User: The target is a BON domain-containing protein from Kineococcus, possibly a single domain of it, and the binder is an antibody Fv. What is the site like?

Target: MEPLIVQRLRDAAEDRRVDPDRTADVTLHLIGGRSLTGSVLAVEDGAAYLDLTGVPTVVDLTTIVAAD

Starting Fv: VH: EVQLQQSGAELVKPGASVKLSCTASGFTITTFSMHWVKQRPEQGLEWIGRIYPDSGNIKYDPKFQGKATITADTSSNTAYLQLSSLTSEDTAVYYCARGTFFDYWGQGTTLTVSS VL: DIVLTQSQKFMSTSVGDRVSVTCKASQNVGGWLAWYQQKPGQSPKALIYSATNRYSGVPDRFTGSGSGTDFTLTISNVQSEDLAEYFCQQTSSDFSTFGGGTKLEIK

Here is the predicted structure of the unmutated complex.
Amino acid sequence: MEPLIVQRLRDAAEDRRVDPDRTADVTLHLIGGRSLTGSVLAVEDGAAYLDLTGVPTVVDLTTIVAAD
Amino acid sequence: EVQLQQSGAELVKPGASVKLSCTASGFTITTFSMHWVKQRPEQGLEWIGRIYPDSGNIKYDPKFQGKATITADTSSNTAYLQLSSLTSEDTAVYYCARGTFFDYWGQGTTLTVSS
Amino acid sequence: DIVLTQSQKFMSTSVGDRVSVTCKASQNVGGWLAWYQQKPGQSPKALIYSATNRYSGVPDRFTGSGSGTDFTLTISNVQSEDLAEYFCQQTSSDFSTFGGGTKLEIK
Repeated sequence: MEPLIVQRLRDAAEDRRVDPDRTADVTLHLIGGRSLTGSVLAVEDGAAYLDLTGVPTVVDLTTIVAAD
Repeated sequence: EVQLQQSGAELVKPGASVKLSCTASGFTITTFSMHWVKQRPEQGLEWIGRIYPDSGNIKYDPKFQGKATITADTSSNTAYLQLSSLTSEDTAVYYCARGTFFDYWGQGTTLTVSS
Repeated sequence: DIVLTQSQKFMSTSVGDRVSVTCKASQNVGGWLAWYQQKPGQSPKALIYSATNRYSGVPDRFTGSGSGTDFTLTISNVQSEDLAEYFCQQTSSDFSTFGGGTKLEIK
């Protein structure tokens, strides 16, 4: 797990909490080549909580290889 | 074992202030949001607000703006709820809970406001 | 404000029955809904997260369903220990709100 990826996701969650109207989505690139794009609500206990157009998606941080 | 241990029951007079505590064990509060919930028998559960202890970001339900102050002390792994200018309407059980989906709750603290 | 309405405040049933507790949101909350059980004298206990997912240790007779605005907690093969109040909760916004609760009595 890359510490910089985790910090980027925490920063995205905090940016959303401060100004949700100006916060861009994040694209997560996962082990196995899949990607997820959504807003980051929280990073809690080793997982990222994403909102994919209303669908709660909980992503294990260890499966994330990059975040844009 | 994840636990949220809340402070003991309080009996206080109108107009006073009280500070309730919620101490976590089995996890570090900087890794979760921490929430406070009020419960009265006829009124059900009311969300008061939450804090992200890592950043200090706090949000309140508008009904509790000016009534409630939520803080956290990361060194003691404890979240706090302070209630000011107490009235009989503040008589309730207060719960703390953690995380986006409130997976663990404290045992509750009974606050009684009586003259 | 997102209002959650549990239209039945009180339900009575018998051991072995199937009951459904409903929760209607005033706005689309997607799947950002949870269910809690509160037995008399106890704190709430988490049952369901993300509308349909049971927490570990929750009996499989508890089933969450729905998305958007209409949600249901179904209890199959009701047991005497299921005597409790059941609450829905939404977490889709910066604010969380709870339904008014449904008290389940066992005859």

Advisor: It spans a charged helical stretch (R10, E14, R16, R17), strands that mix nonpolar and acidic side chains (including L41, A42, E44, Y49, D51 and P56), and the loop residues D45 and G54. All structures and binding outcomes here are predictions from modeled complexes, not measurements. Binder residues carry HC or LC for heavy or light chain, numbered sequentially along each, while unprefixed residues are the target's. Each variant is built on and compared with the template, the best design so far.

User: What about HC F32Y and G99N with LC W32I and T91L?

Advisor: HC F32 rests on E44 and D45, while HC G99 grazes E44 and LC T91 grazes L41. LC W32 covers L41, L50, D51 and P56 and hydrogen-bonds to the G54 backbone. Predicted affinity is far lower, with no reliable pose. Losing the broad indole may hurt, but no mutation is isolated.

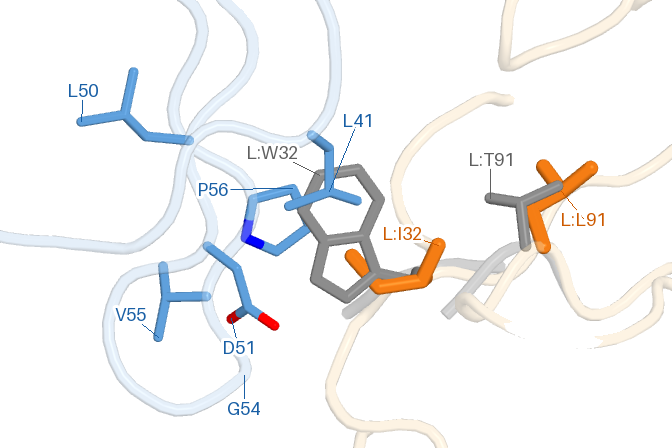
LC W32I and T91L overlaid on the template's pose near L41, D51 and P56, with old side chains gray, new ones orange and target residues blue. Throughout, dashed lines are the polar contacts of just the one model drawn; the description keeps to bonds found in a majority of the models.

User: And HC D54E with T100F?

Advisor: HC D54 just reaches R10, and HC T100 makes backbone and side-chain hydrogen bonds to E44. This variant outperforms in silico and becomes the template. HC F100 keeps the backbone bond and lies against L41 and Y49, while HC E54 still only brushes R10. HC F101 also meets Y49, and LC D94 forms a salt bridge with R16. Covering the nonpolar strand surface probably helps, though the two mutations cannot be separated.

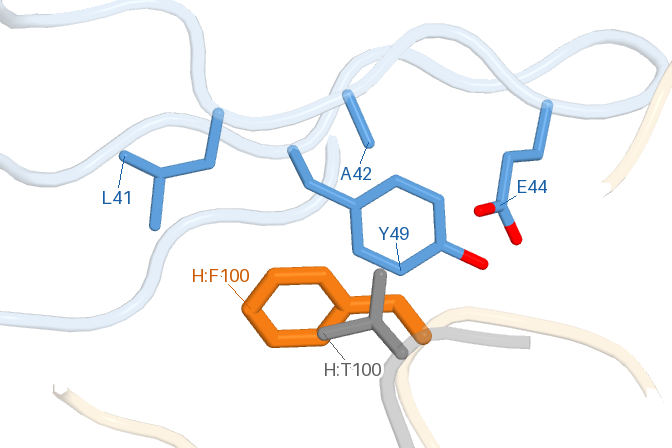
HC T100F beside L41, A42, E44 and Y49.

User: What does LC S50Y do?

Advisor: LC S50, in CDR-L2, sits against P56. The variant is predicted to bind far worse and finds no dependable pose. A tyrosine ring likely needs more room than this spot offers.

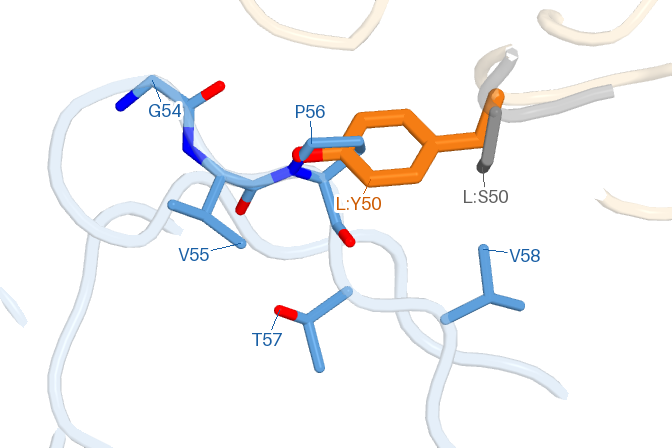
LC S50Y overlaid on the template's pose near V55, P56 and T57.

User: How about HC Y52R with G99N?

Advisor: HC Y52 leans on R17, and HC G99 skims E44. The pair is far inferior by the score, leaving the pose uncertain. Arginine may repel R17, or asparagine may crowd the glycine's place.

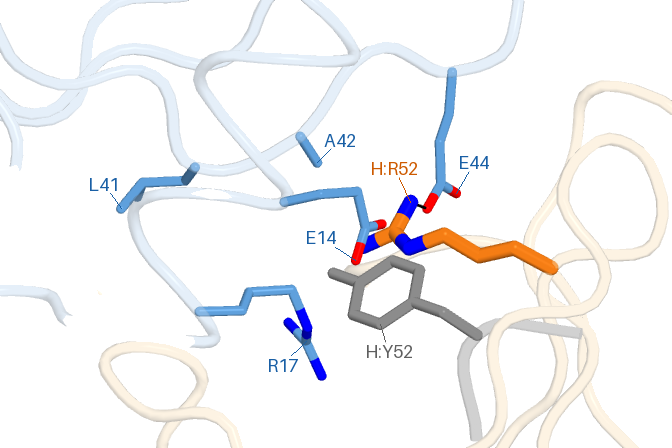
HC Y52R near E14, R17 and E44.

User: And HC S55Y and F101K with LC G31I and W32L?

Advisor: HC S55 hydrogen-bonds to E14, and HC F101 touches Y49. LC G31 bonds backbone to backbone with G54, and LC W32 covers L41, L50, D51 and P56. The variant underperforms heavily in silico, with no trustworthy complex. Removing two aromatic contacts is one plausible cause.

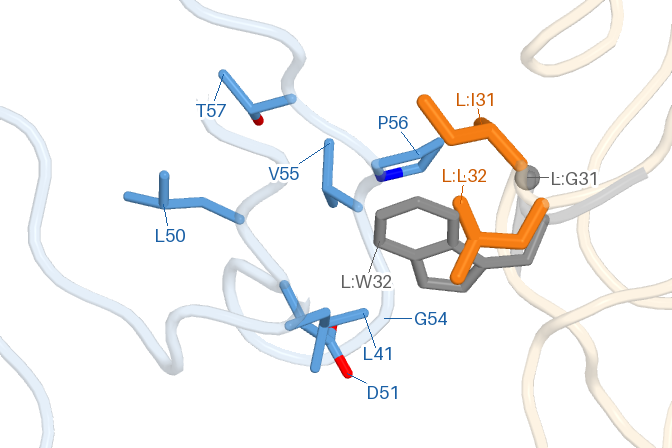
LC W32L and G31I overlaid on the template's pose near L41, G54 and P56.

User: What happens with HC F32M and LC G31K?

Advisor: HC F32 contacts E44 and D45, and LC G31 holds the G54 backbone. Predicted affinity is much lower, and no clear pose emerges. Either the lost ring or a side chain in place of glycine could be responsible.

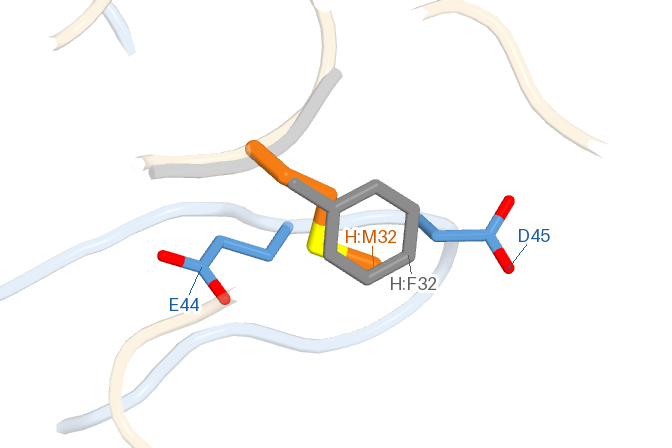
HC F32M overlaid on the template's pose by E44 and D45.

User: What about LC S92Y?

Advisor: LC S92, in CDR-L3, has no lasting target contact. The variant is superior by the score and is the new template. LC Y92 makes a backbone hydrogen bond to R16. HC Y52 gains a hydrogen bond to R17, HC N57 gains one to E14, and HC F100 reaches A42. In exchange, HC S55 loses its E14 bond, HC N57 leaves R17, and LC D94 loses its salt bridge. The benefit may come from the whole interface settling differently.

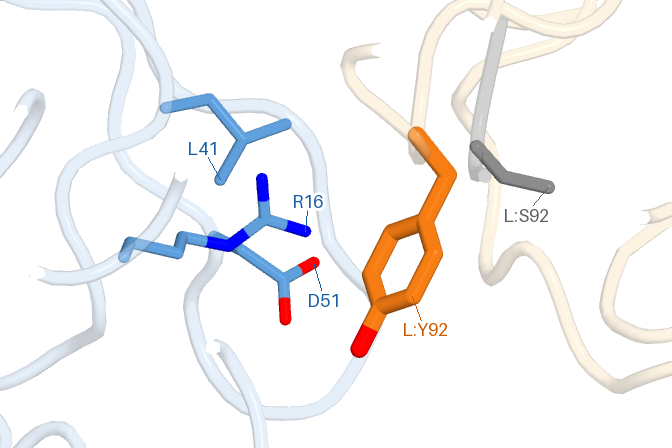
LC S92Y with R16, L41 and D51.

User: And HC T31I with Y52F?

Advisor: HC T31 shares a backbone hydrogen bond with D45, while HC Y52 rests on and hydrogen-bonds to both R17 and E44. Binding is predicted to be far worse, with no settled pose. The missing tyrosine hydroxyl is a reasonable suspect, though isoleucine may contribute.

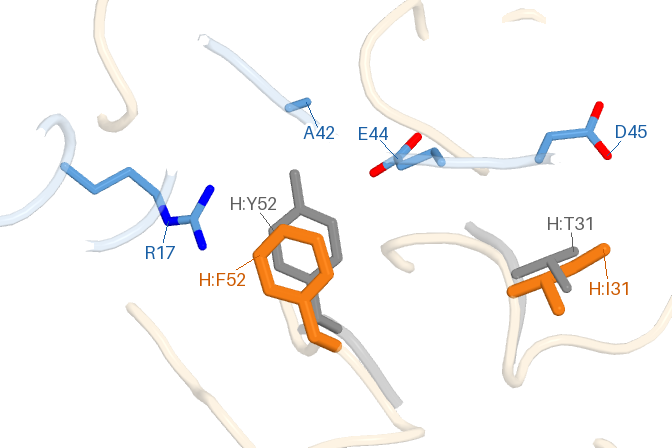
HC Y52F and T31I near R17, E44 and D45.

User: How do HC T31Y and G99Y fare?

Advisor: HC T31 holds the D45 backbone, and HC G99 lightly touches E44. They underperform by a wide margin in silico and yield no reliable pose. Two large rings may crowd this acidic part of the site.

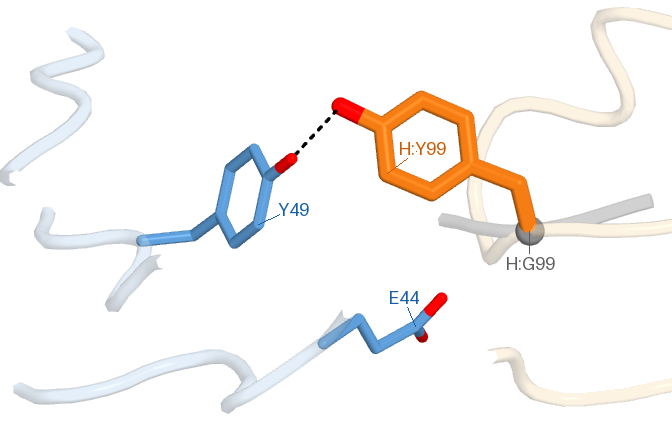
HC G99Y near E44 and Y49.

User: What about HC T31S and F101L with LC T52S and F95L?

Advisor: HC T31 bonds to D45, HC F101 touches Y49 and V58, and neither LC residue has a persistent contact. Predicted affinity is higher, so all four enter the template. HC S31 keeps the backbone bond, HC L101 touches only Y49, and HC F100 stops resting against E44. These contacts do not explain the gain.

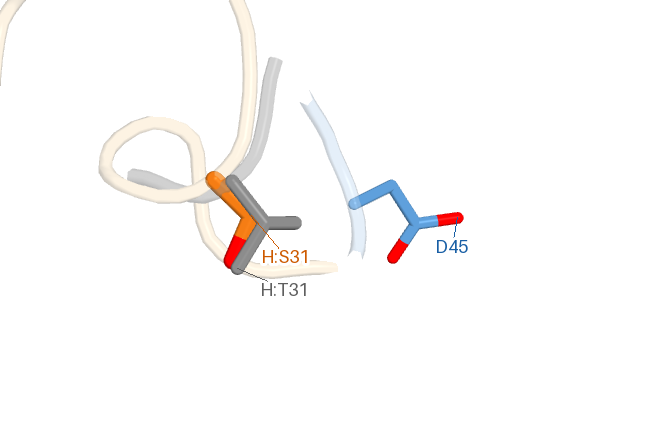
HC T31S beside D45.

User: And HC F100I?

Advisor: HC F100, in CDR-H3, covers L41, A42 and Y49, with a backbone bond to E44. The variant is about level by the score, so the template keeps phenylalanine. Isoleucine preserves those contacts and also leans on E44, suggesting that nonpolar bulk matters more than aromaticity here.

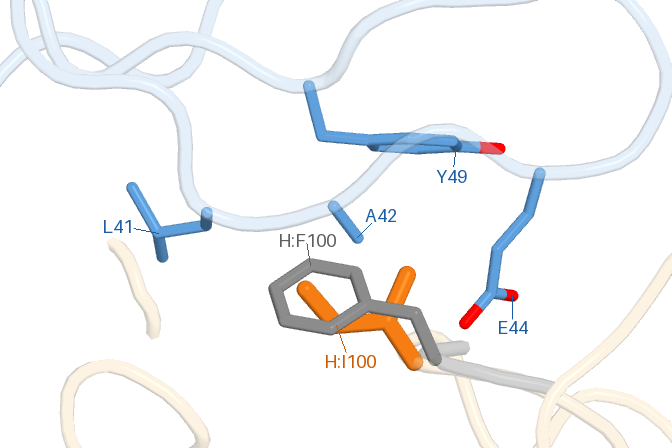
HC F100I among L41, A42, E44 and Y49.

User: What does LC G30E do?

Advisor: LC G30, in CDR-L1, only brushes G54. The variant is predicted to bind worse. Glutamate presses against G54 and the likewise negative D51, and LC G31 loses its backbone bond to G54. Repulsion and the lost bond probably outweigh the added contact.

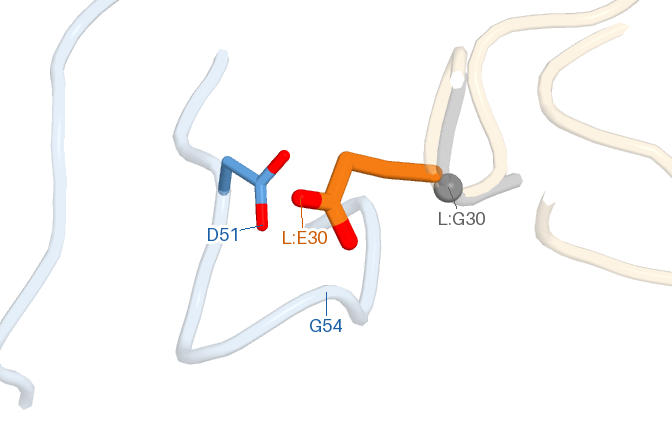
LC G30E near D51 and G54.

User: How about HC R50M with LC G31V?

Advisor: HC R50 lies near R17, another positive charge, and LC G31 bonds to G54. The result is far inferior by the score, without a credible pose. Any relief of repulsion may be outweighed by a branched side chain where glycine lets the backbones meet, though HC R50 could matter too.

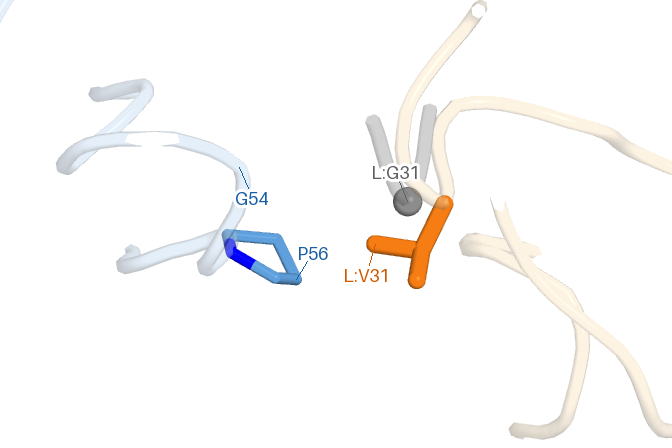
LC G31V near G54 and P56.

User: And HC S31I and E54S with LC N53K and Y92S?

Advisor: HC S31 bonds to D45, and in this template HC E54 forms a salt bridge with R10. LC N53 has no stable contact, and LC Y92 makes its backbone bond to R16. Predicted affinity is far lower. Both backbone bonds survive and HC I31 adds contact with D45, but HC S54 loses R10 and HC Y52 no longer rests on E44. The lost salt bridge or the missing LC Y92 ring may account for the drop.

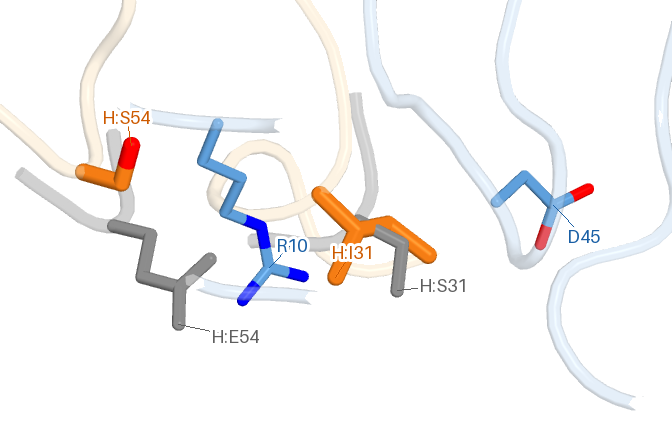
HC S31I and E54S with R10 and D45.

User: What happens with HC N57K plus LC G30K, G31S and D94F?

Advisor: HC N57 hydrogen-bonds to E14, LC G30 grazes G54, LC G31 bonds to it, and LC D94 lies against R17. The variant is predicted to bind much worse, and its pose is unresolved. Disturbing the E14 bond or the glycine pair could each be costly.

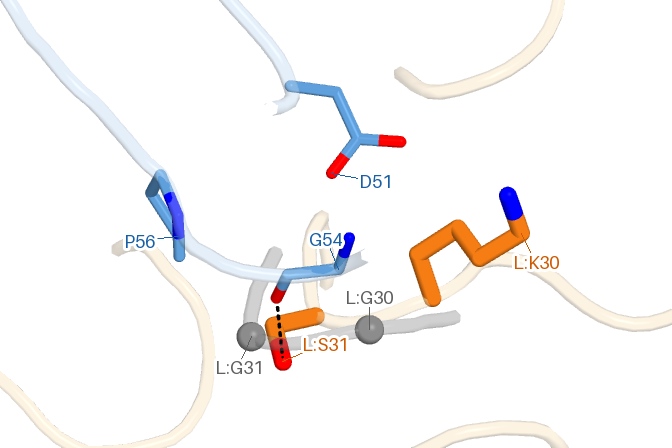
LC G31S and G30K near D51, G54 and P56.

User: What about HC S31V and F100Y with LC W32F and Y92T?

Advisor: HC S31 bonds to D45, LC Y92 bonds to R16, and HC F100 covers L41, A42 and Y49. LC W32 now spans L41, Y49, L50, D51 and P56, hydrogen-bonding to D51. In silico, the variant greatly underperforms. Both HC positions keep their contacts, but LC F32 trades Y49, L50 and the D51 bond for G54 and V55, and LC T92 lets go of R16. That points toward the LC mutations without isolating either.

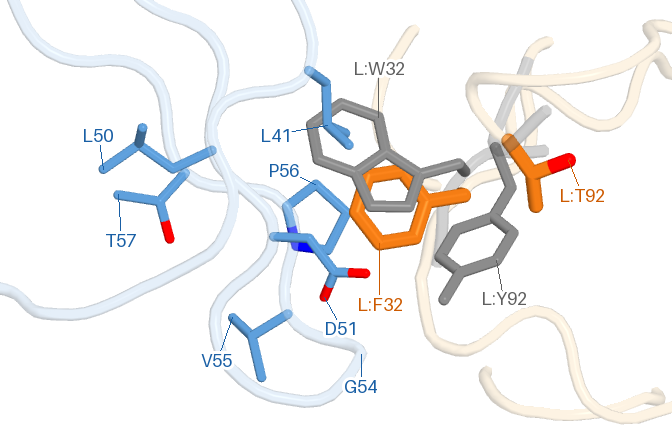
LC W32F and Y92T with L41, L50, D51 and P56.

User: And HC F32W with LC S50T, Y92Q and D94N?

Advisor: HC F32 touches D45, while LC S50, Y92 and D94 meet P56, R16 and R17, respectively. This variant is inferior by the score. Yet those contacts persist, HC W32 adds E44, and LC N94 adds hydrogen bonds to R16 and the R17 backbone. The contacts leave the decline unexplained.

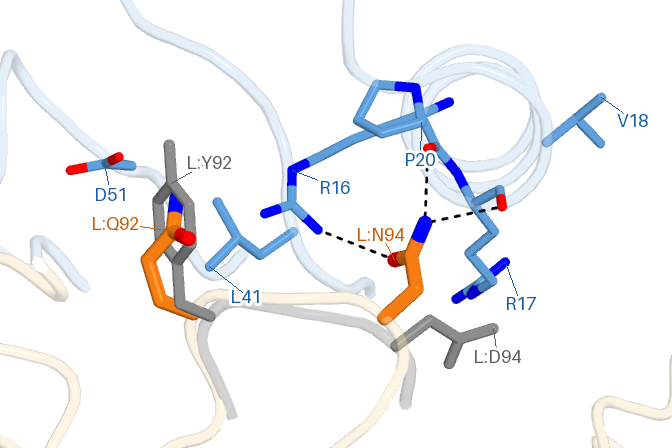
LC D94N and Y92Q near R16, R17 and L41.

User: How do HC S31T, Y52I and F100R fare with LC G31Y?

Advisor: HC S31 and LC G31 hold the D45 and G54 backbones, HC Y52 links R17 and E44, and HC F100 covers the nonpolar patch. Predicted affinity is much lower, with no dependable pose. A charge on that patch, the lost tyrosine bonds and bulk replacing glycine are all possible causes.

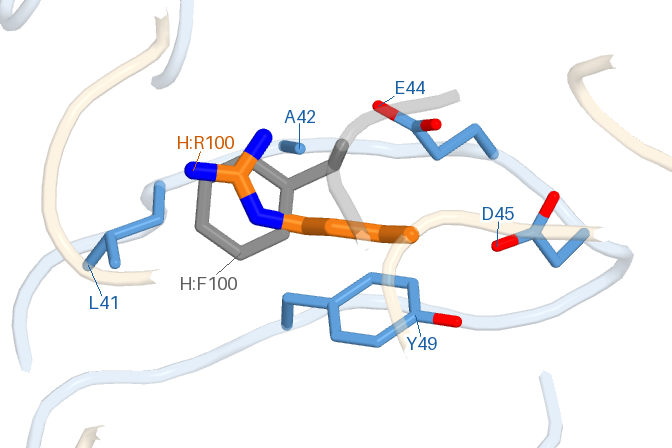
HC F100R among L41, A42, E44 and Y49.

User: Which design is best overall?

Advisor: It is the template carrying HC T31S, D54E, T100F and F101L with LC T52S, S92Y and F95L. It is predicted to bind far better than the starting Fv, and its interface is modeled with confidence.

Final Fv: VH: EVQLQQSGAELVKPGASVKLSCTASGFTITSFSMHWVKQRPEQGLEWIGRIYPESGNIKYDPKFQGKATITADTSSNTAYLQLSSLTSEDTAVYYCARGFLFDYWGQGTTLTVSS VL: DIVLTQSQKFMSTSVGDRVSVTCKASQNVGGWLAWYQQKPGQSPKALIYSASNRYSGVPDRFTGSGSGTDFTLTISNVQSEDLAEYFCQQTYSDLSTFGGGTKLEIK

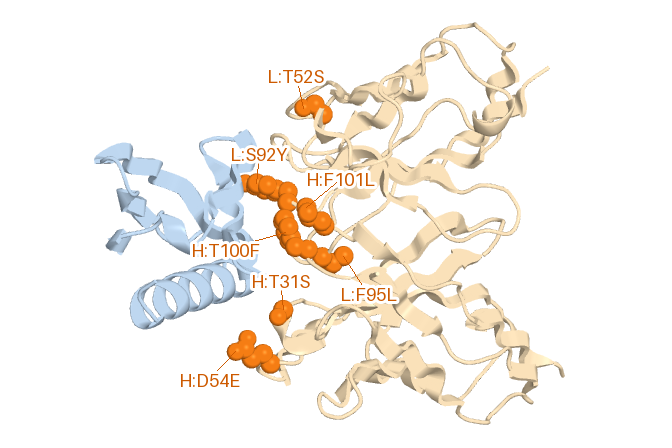
The whole final complex, with the target pale blue, the binder pale orange and side chains that differ from the start as orange spheres.

User: What does this target want from a binder?

Advisor: The predictions favor nonpolar cover over the strands: phenylalanine or isoleucine at HC 100 on L41, A42 and Y49, HC L101 against Y49, and the broad LC W32 reaching from L41 to P56. Around that core they favor polar partners, with HC S33 bonding to E44, HC Y52 to R17 and E44, HC N57 to E14, and acidic HC E54 pairing with R10. Tyrosine is preferred to serine at LC 92, near R16. Small residues suit the close approaches, namely HC S31 at D45, LC G31 at G54 and LC S50 at P56.

The predictions disfavor a bulky ring at LC 50 and a negative charge at LC 30 beside D51. Every variant replacing LC G31, LC W32, HC F32, HC Y52 or HC G99 also underperforms in silico, so these look worth keeping, although none is mutated alone.